# Fitting a nanobody to a Fido domain protein

How does a binder cover a surface that is part oily and part charged? Burying nonpolar side chains releases water, but burying a charge is costly unless it finds a partner. This site, on a Fido domain-containing protein from Bacillales, presents both: largely helical, it sets leucines and aromatic rings beside acidic residues. The binder is a nanobody of 114 residues. Every structure here, and every gain, loss or tie, is computed rather than measured.

Target sequence: MYVALTREQIIGLHDELLNLYGGMPGEKEPGLIDSLVVKPFTTYFGEEQYPGLFLKAAVYLHGFAIAQYFNDGNKRTGVYCALVFLDLNGYELTASWEELYDVALMVANKQMGLDELAIWLESNSVERRENDNE

Starting nanobody: QVQLVESGGGLVQVGGSLRLSCVVSGSDLLLLRMGWYRQAPGKRREMVADILLEGFPRYAGSVKGRFTISRDNAKKTSYLQMNNVKPEDTGVYYCRLLAVRSYWGQGTQVTVSS

Predicted complex (target, then binder):
Amino acid sequence: MYVALTREQIIGLHDELLNLYGGMPGEKEPGLIDSLVVKPFTTYFGEEQYPGLFLKAAVYLHGFAIAQYFNDGNKRTGVYCALVFLDLNGYELTASWEELYDVALMVANKQMGLDELAIWLESNSVERRENDNE
Amino acid sequence: QVQLVESGGGLVQVGGSLRLSCVVSGSDLLLLRMGWYRQAPGKRREMVADILLEGFPRYAGSVKGRFTISRDNAKKTSYLQMNNVKPEDTGVYYCRLLAVRSYWGQGTQVTVSS
């Protein structure tokens, strides 16, 4: 069972990004991000719509990249949501910030789809080791 | 160049208190998770506590209620307050930072004596 991001974590990330980079605070409409909070774990007739860790991580990034949940900072929030989601589930990216943000821009410009993004995330992540000798 | 510098380690009596600090320099990115791991002789390095942003702390079961993690983002510093220390708390304590990737400090020794 994967650890999901909470509403509070997503809002917290967005708030910190606005503190660093500026922009208009708040959701575009009250409660709008609730749909993204649940989206990676959505089921239909008992079947997960987004199976697997990296597809779920991709849903966070893709969702923010193609839609406007907050007034500002959506793409950046999506990138950091994916990073935090992977970290909470024991994975770390091997890619640079610039590479990850370029991928997010490709998603926003419809040059990379959800499944391609999931493959990219998996190819650029490693399982975190808790011991130096592992 | 990202650097993590731990301080505050040393010798402490059983039941006593110690505060560890970790200062981050050389990063312009959002500091997502700051935390502390420890390694006793002959054991695996284990998570002690971490905090995602300022509001989402996590603790190992063995330290819950005795240790408190906090951070000061203006100073790019995390703190581990260790209260009521026990002999099993002895080990090298490593600072960890998640920005885009993980970074680790060099470690600081904590020794609990009776």
């Amino acid at each position: 069972m994967y650890v999901a991001l909470t509403r509070e974590q997503i809002i917290g990330l967005h708030d910190e990004l606005l503190n660093l980079y500026g922009g208009m605070p708040g959701e575009k409409e009250p409660g709008l991000i609730d749909s993204l909070v649940v989206k990676p774990f959505t089921t239909y007739f008992g079947e997960e719509q987004y199976p697997g860790l990296f597809l779920k991580a991709a849903v966070y990034l893709h969702g923010f990249a193609i839609a406007q949940y907050f007034n500002d900072g959506n793409k950046r929030t999506g990138v950091y949501c994916a990073l935090v989601f992977l970290d909470l589930n024991g994975y770390e990216l091997t890619a640079s910030w610039e590479e990850l943000y370029d991928v997010a821009l490709m998603v926003a410009n419809k040059q990379m789809g959800l499944d391609e993004l999931a493959i990219w995330l998996e190819s650029n992540s490693v399982e975190r080791r808790e011991n130096d000798n592992e | 160049q990202v650097q993590l510098v731990e301080s505050g380690g040393g010798l402490v009596q059983v039941g006593g208190s110690l505060r560890l600090s970790c200062v981050v320099s050389g990063s312009d990115l959002l500091l997502l998770r700051m935390g502390w791991y420890r390694q006793a002789p002959g054991k695996r390095r284990e998570m002690v506590a971490d905090i995602l942003l300022e509001g989402f702390p996590r603790y190992a079961g063995s330290v819950k209620g005795r240790f408190t993690i906090s951070r000061d983002n203006a100073k790019k510093t995390s703190y581990l307050q260790m209260n009521n220390v026990k002999p099993e708390d002895t080990g090298v304590y490593y600072c960890r930072l998640l920005a885009v990737r993980s970074y680790w400090g060099q470690g600081t020794q904590v020794t609990v004596s009776s």

Residues are numbered sequentially along each chain, not by an antibody scheme. In the starting model, the binder's CDR1 and CDR2 loops lay leucines against the target's helices, while arginines from CDR1, CDR3 and the framework pair with its acidic side chains. Each variant is made from, and compared with, the best design so far.

## Leu53→Tyr

Is Leu53→Tyr tolerated without loss of affinity? No, affinity is predicted to fall. In CDR2, Leu53 lies against the target's helical Gly12, Leu13 and Glu16. Tyrosine adds hydrogen bonds to the backbone of target Gln9 and Leu13 but leaves Glu16, and the binder's Leu52 and Phe56 lose contacts too. The ring may be too bulky for its neighbors to stay seated.

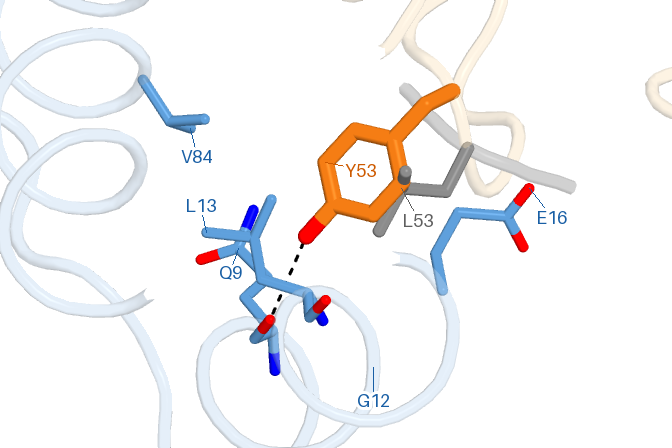
Leu53→Tyr near target Gln9, Gly12, Leu13 and Glu16, with the old side chain gray, the new one orange and target residues blue. Only one of the repeated predictions is pictured each time, with dashes for its possible hydrogen bonds; the text follows the consensus of the predictions, so the two can differ.

## Leu30→Ala + Leu53→Ser

Is Leu30→Ala + Leu53→Ser likely to hurt the interaction? Yes, the prediction is far worse, and no reliable binding arrangement emerges. Leu30, in CDR1, normally rests among the target's Glu16, Leu17, Leu20 and Tyr80. Shrinking both leucines probably removes too much nonpolar surface, though neither swap can be blamed separately.

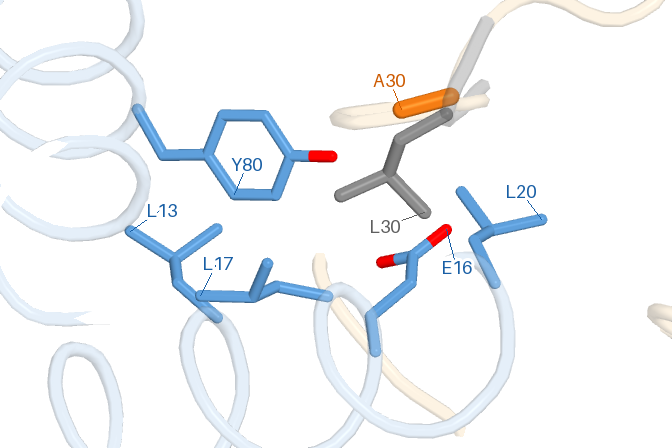
Leu30→Ala beside target Glu16, Leu17, Leu20 and Tyr80.

## Gly55→Glu

Could Gly55→Glu cost the binder some of its grip? No, the modelled grip stays about as before. Neither residue keeps a lasting contact with the target, so this CDR2 position probably leaves the new charge in water. The swap is not kept.

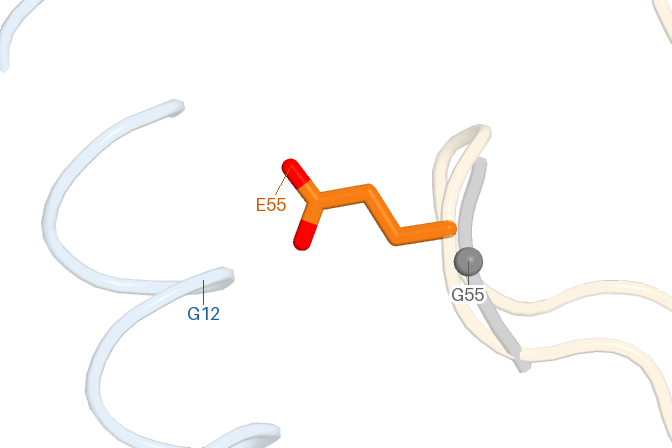
Gly55→Glu, shown with target Gly12.

## Leu52→Glu

Assuming the Leu52→Glu variant were built, would it beat the best design so far? Probably not; it is predicted to fall far short, with no dependable placement on the target. CDR2's Leu52 sits against the target's Gln9 and Val84. A carboxylate there would likely shed water without finding a positive partner.

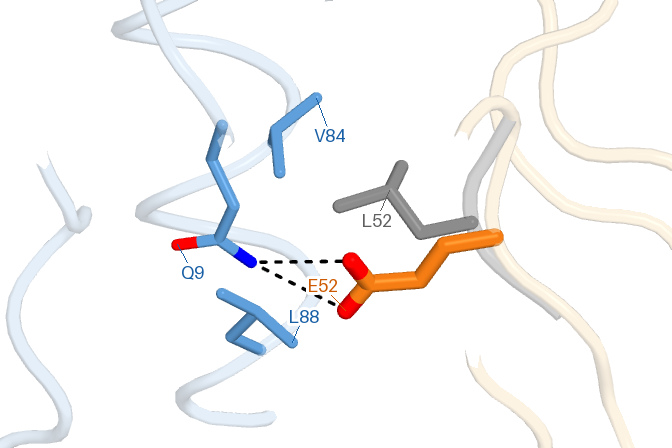
Leu52→Glu among target Gln9, Val84 and Leu88.

## Leu52→Ile + Ala99→Leu

Is Leu52→Ile + Ala99→Leu tolerated? No, computed affinity drops. Ile52 trades the target's Gln9 and Val84 for Leu88, while CDR3's position 99 only grazes target Leu83 with either side chain. New hydrogen bonds appear elsewhere, but the binder's Arg96 loses its salt bridge to target Asp87. Isoleucine's earlier branch may shift the fit, although either swap could be responsible.

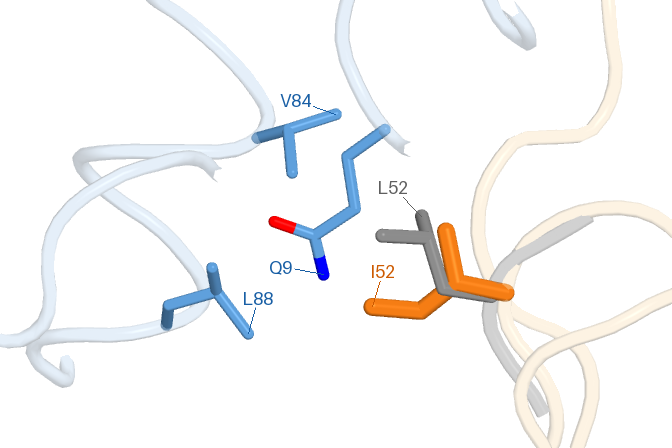
Leu52→Ile with target Gln9, Val84 and Leu88.

## Leu29→Met + Leu53→Met

Should we expect Leu29→Met + Leu53→Met to harm the interaction? Yes, the model says it does. In CDR1, Met29 gives up the contact that leucine makes with target Trp97. Met53 keeps leucine's partners and also reaches target Gln9. Flexible methionines may cost more to hold in place, but the pair cannot tell us which one matters.

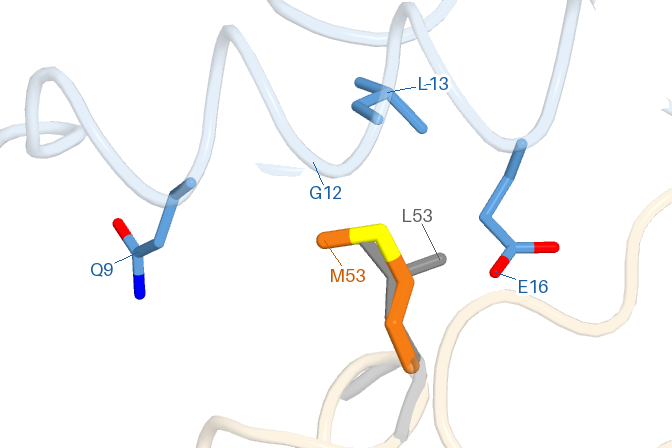
Leu53→Met alongside target Gln9, Gly12, Leu13 and Glu16.

## Leu29→Ile

Could Leu29→Ile loosen the binder's hold? No, the predicted hold is about the same. Isoleucine also lets go of target Trp97, and the binder's Leu32 slips off target Leu83. Position 29's contact with the tryptophan therefore seems dispensable. With nothing gained, leucine stays.

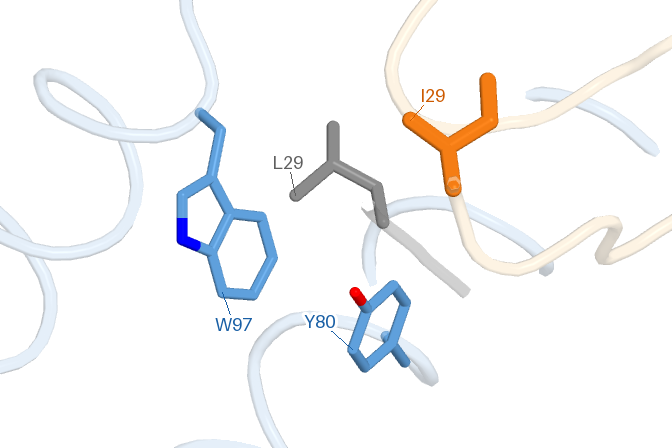
Leu29→Ile, shown with target Tyr80 and Trp97.

## Ser102→Asp

If built, would Ser102→Asp outdo the best design so far? Probably not; it fares far worse, and the model cannot settle on a complex. Ser102, in CDR3, hydrogen-bonds to Glu92 on a target strand. Aspartate replaces that hydroxyl with a negative charge, which the glutamate presumably repels.

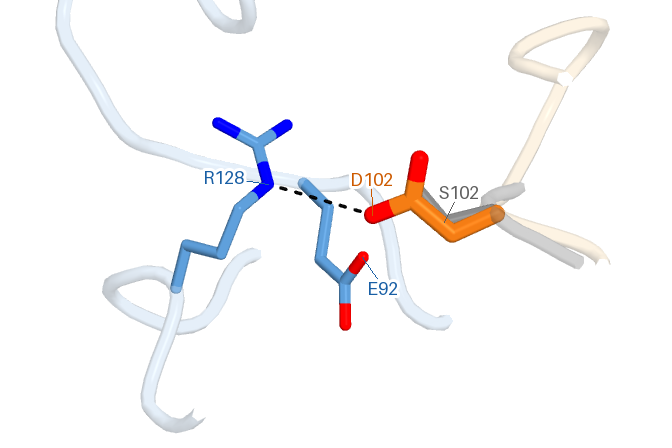
Ser102→Asp near target Glu92 and Arg128.

## Leu29→Phe

Does affinity survive Leu29→Phe intact? No, a loss is predicted. The ring leaves target Trp97 and merely brushes Leu20, Tyr21 and Tyr80. Meanwhile the binder's Leu52 loses Gln9 and Val84, and its Leu53 loses Gly12. Since isoleucine abandons Trp97 without penalty, the disturbance of CDR2 is the likelier cause.

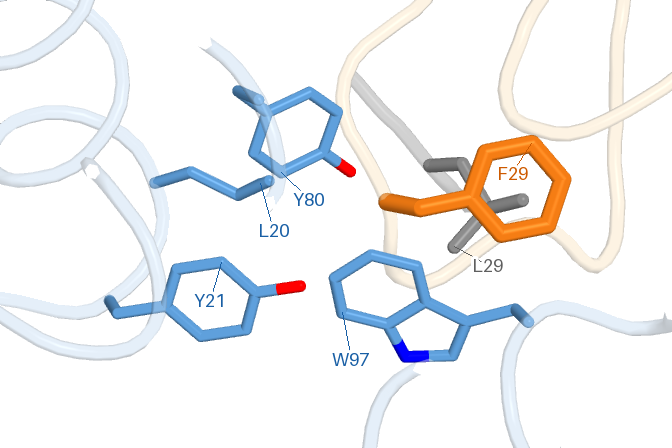
Leu29→Phe with target Leu20, Tyr21, Tyr80 and Trp97.

## Arg96→Asp

Is Arg96→Asp likely to damage the interaction? Yes, severely, according to the prediction, which yields no trustworthy complex. CDR3's Arg96 forms salt bridges with the target's Asp87 and Glu92. It also lies near the target's like-charged Arg128, but relieving that repulsion probably cannot repay placing an acid beside other acids.

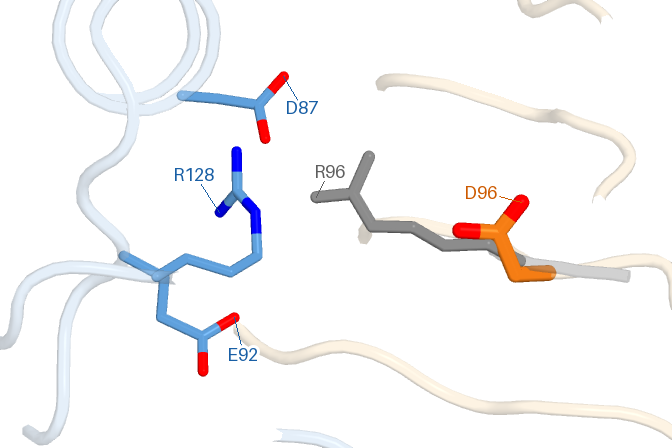
Arg96→Asp among target Asp87, Glu92 and Arg128.

## Val100→Thr

Could Val100→Thr weaken the grip? No, the computed grip is essentially unchanged. Threonine has nearly valine's shape and still leans on target Trp97, so shape may count for more than greasiness at this CDR3 position. Valine is retained.

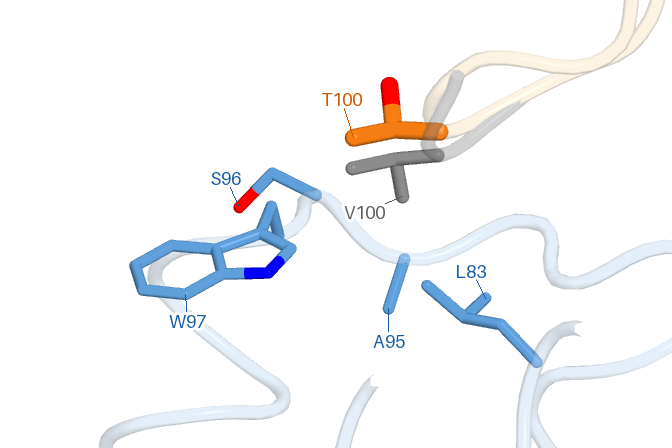
Val100→Thr beside target Leu83, Ala95, Ser96 and Trp97.

## Leu32→Arg

Would a Leu32→Arg variant, once made, beat the best design so far? Probably not; predicted binding is far poorer, and its position on the target is uncertain. CDR1's Leu32 nestles against the target's helical Tyr80, Leu83 and Val84. This largely nonpolar patch seems to offer neither room nor a counter-charge for arginine.

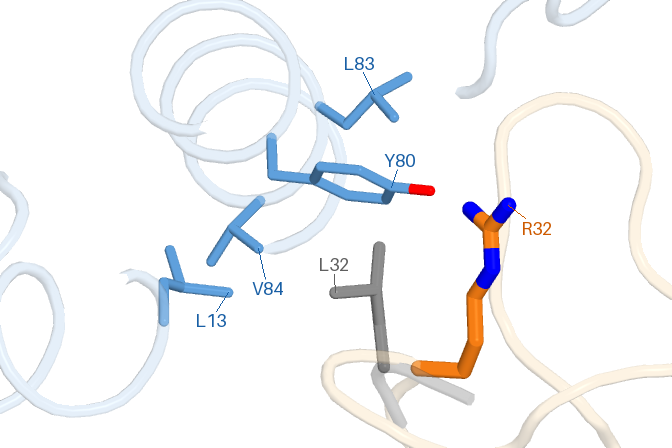
Leu32→Arg, overlaid on the earlier design's pose, with target Leu13, Tyr80, Leu83 and Val84.

## Gly55→Ser + Ala99→Val

Is Gly55→Ser + Ala99→Val tolerated without loss of affinity? Yes, and predicted affinity even improves, so both swaps are carried forward. Ser55 stays clear of the target, and Val99 only skims its Tyr80 and Leu83. The binder's Val100 gains target Leu83, while its Arg96 loses the bridge to Glu92. These contacts do not explain the gain well. Either swap might steady its loop, but neither is tested alone.

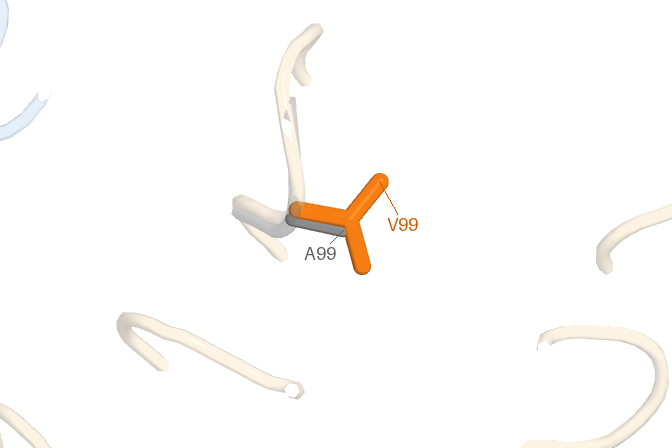
Ala99→Val, with no target residue close enough to be drawn.

## Arg58→Thr

Is Arg58→Thr likely to hurt the interaction? No, it is predicted to help, and it joins the best design so far. In CDR2, Arg58 rests against target Leu88, whereas threonine has no lasting target contact. The binder's Arg96 regains Glu92, though its Leu30 loses Leu17. Withdrawing a long, charged side chain from a nonpolar neighbor may be worth more than the contact it supplies.

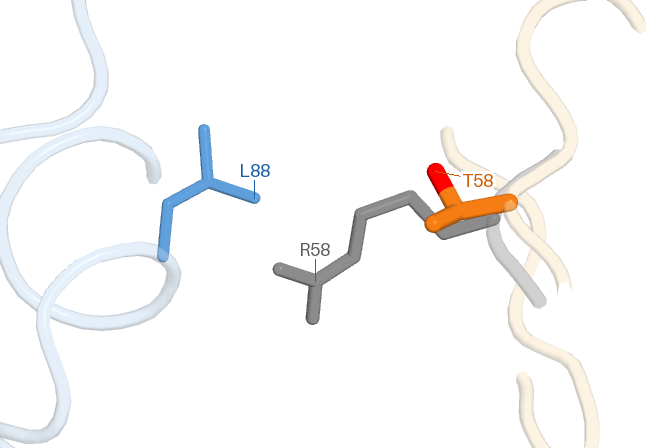
Arg58→Thr next to target Leu88.

## Ser102→Tyr

Could Ser102→Tyr cost the binder some grip? Yes, the modelled grip loosens. Tyrosine exchanges serine's hydrogen bond to target Glu92 for one to Asp87 and lies against Arg128. The binder's Arg96 then loses its bridge to Asp87, and its Arg44 the bridge to Glu130. The larger side chain appears to make its contacts at the expense of existing ones.

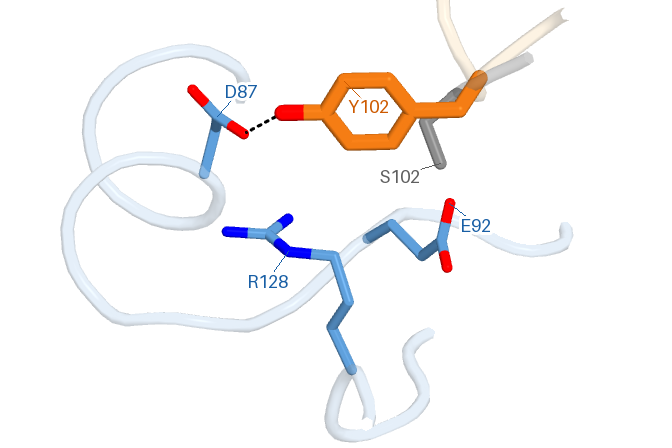
Ser102→Tyr with target Asp87, Glu92 and Arg128.

## Leu53→Tyr, with Ser55, Thr58 and Val99 in place

Assuming Leu53→Tyr were built into the updated design, would it come out ahead? Probably not; it is predicted to trail by a wide margin. This time tyrosine keeps the target's Gly12, Leu13 and Glu16 and hydrogen-bonds to the Gln9 backbone. However, the binder's Glu54 comes close to the like-charged Glu16, and its Arg96 loses Glu92. Bulk may again be shifting the fit, though the contacts hardly account for so large a drop.

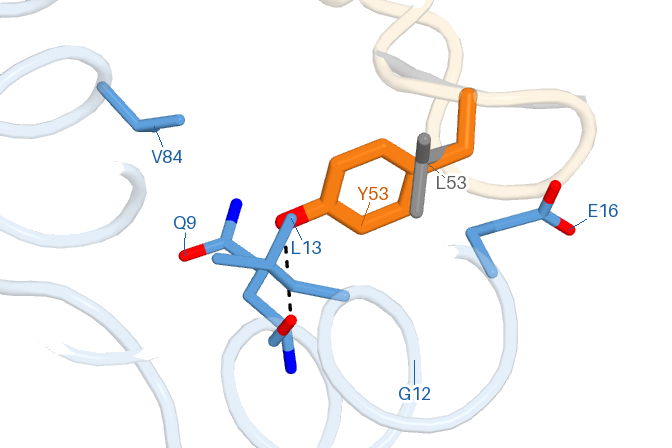
Leu53→Tyr against target Gln9, Gly12, Leu13 and Glu16.

## Arg33→Ile

Can the binder take Arg33→Ile without losing affinity? Yes, and computed affinity rises, so the swap is kept. CDR1's Arg33 touches target Leu88 and forms a salt bridge with Asp87; isoleucine simply rests against Asp87. In the framework, Tyr37 gains a hydrogen bond to target Arg128, and Arg45 pairs its backbone with that of Glu130.

There are apparent costs: the binder's Asp50 nears Asp87, its Leu30 leaves Glu16, and its Arg96 loses Glu92. Arg96 still pairs with Asp87, however, so Arg33's bridge may be redundant, and a smaller residue may let the framework settle closer.

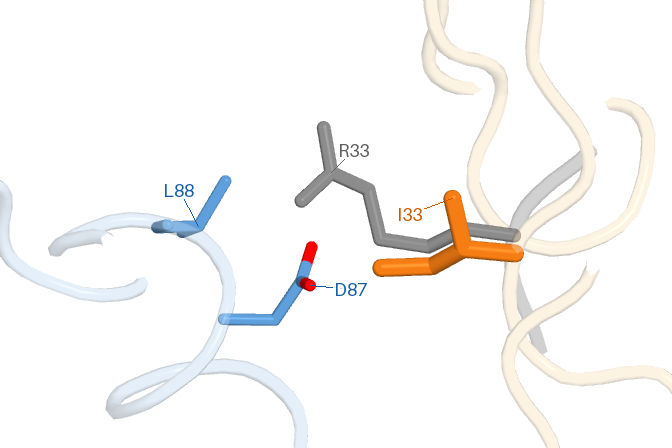
Arg33→Ile beside target Asp87 and Leu88.

## Leu53→Arg

Would Leu53→Arg be expected to hurt the interaction? Yes, the predicted loss is large. Arginine forms a salt bridge with target Glu16 but abandons Gly12 and Leu13, and the binder's Leu29 and Val100 lose Trp97 and Leu93, respectively. Glycine leaves a shallow hollow in a helix, and a salt bridge seems a poor exchange for leucine's fit there.

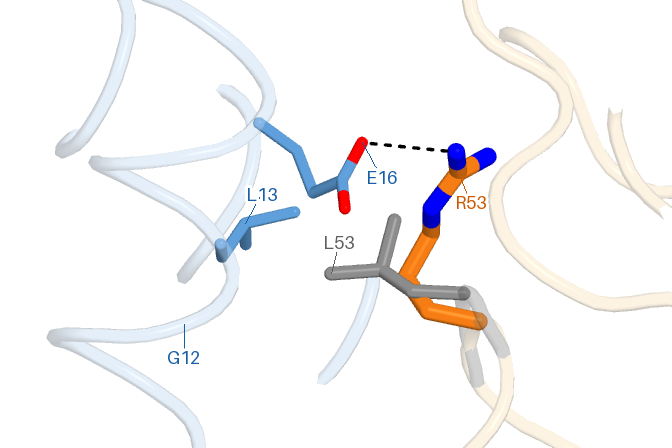
Leu53→Arg near target Gly12, Leu13 and Glu16.

## What this target wants

The best design overall carries Arg33→Ile + Gly55→Ser + Arg58→Thr + Ala99→Val. It is predicted to bind far better than the start, and its interface is modelled with confidence.

Final nanobody: QVQLVESGGGLVQVGGSLRLSCVVSGSDLLLLIMGWYRQAPGKRREMVADILLESFPTYAGSVKGRFTISRDNAKKTSYLQMNNVKPEDTGVYYCRLLVVRSYWGQGTQVTVSS

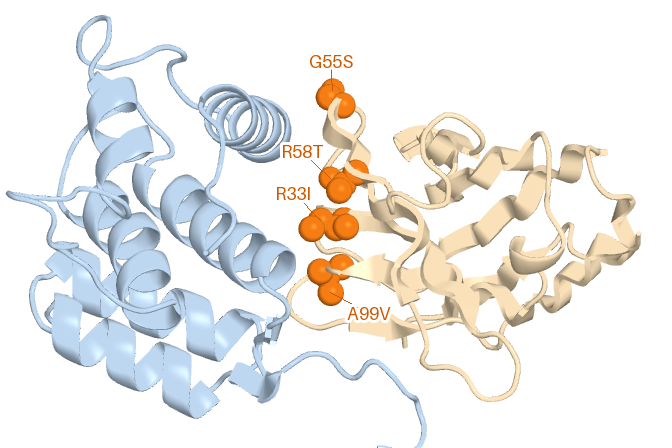
The whole final complex, with the target pale blue, the binder pale orange and side chains that differ from the start as orange spheres.

The predictions favor leucines against the target's helices: binder Leu32 on Tyr80, Leu83 and Val84, Leu52 on Gln9 and Val84, and Leu53 over Gly12, Leu13 and Glu16. Leu30, on target Leu20 and Tyr80, probably belongs with them, though it is never changed alone. Charges at 32, 52 or 53 fare badly, as do aromatic rings at 29 or 53, even when they bring new polar contacts.

At the acidic patch, the predictions favor binder Arg96 paired with target Asp87 and a small hydroxyl side chain at 102 facing Glu92, with no acid at either position. Arg96's bridge to Glu92 appears expendable. Other arginines need not stay: isoleucine at 33 and threonine at 58 both do better. Positions 55 and 100 tolerate some polarity, and serine at 55 with valine at 99 helps as a pair. Overall, the models reward keeping the leucine fit and the central salt bridge while trimming long, charged side chains near target Leu88.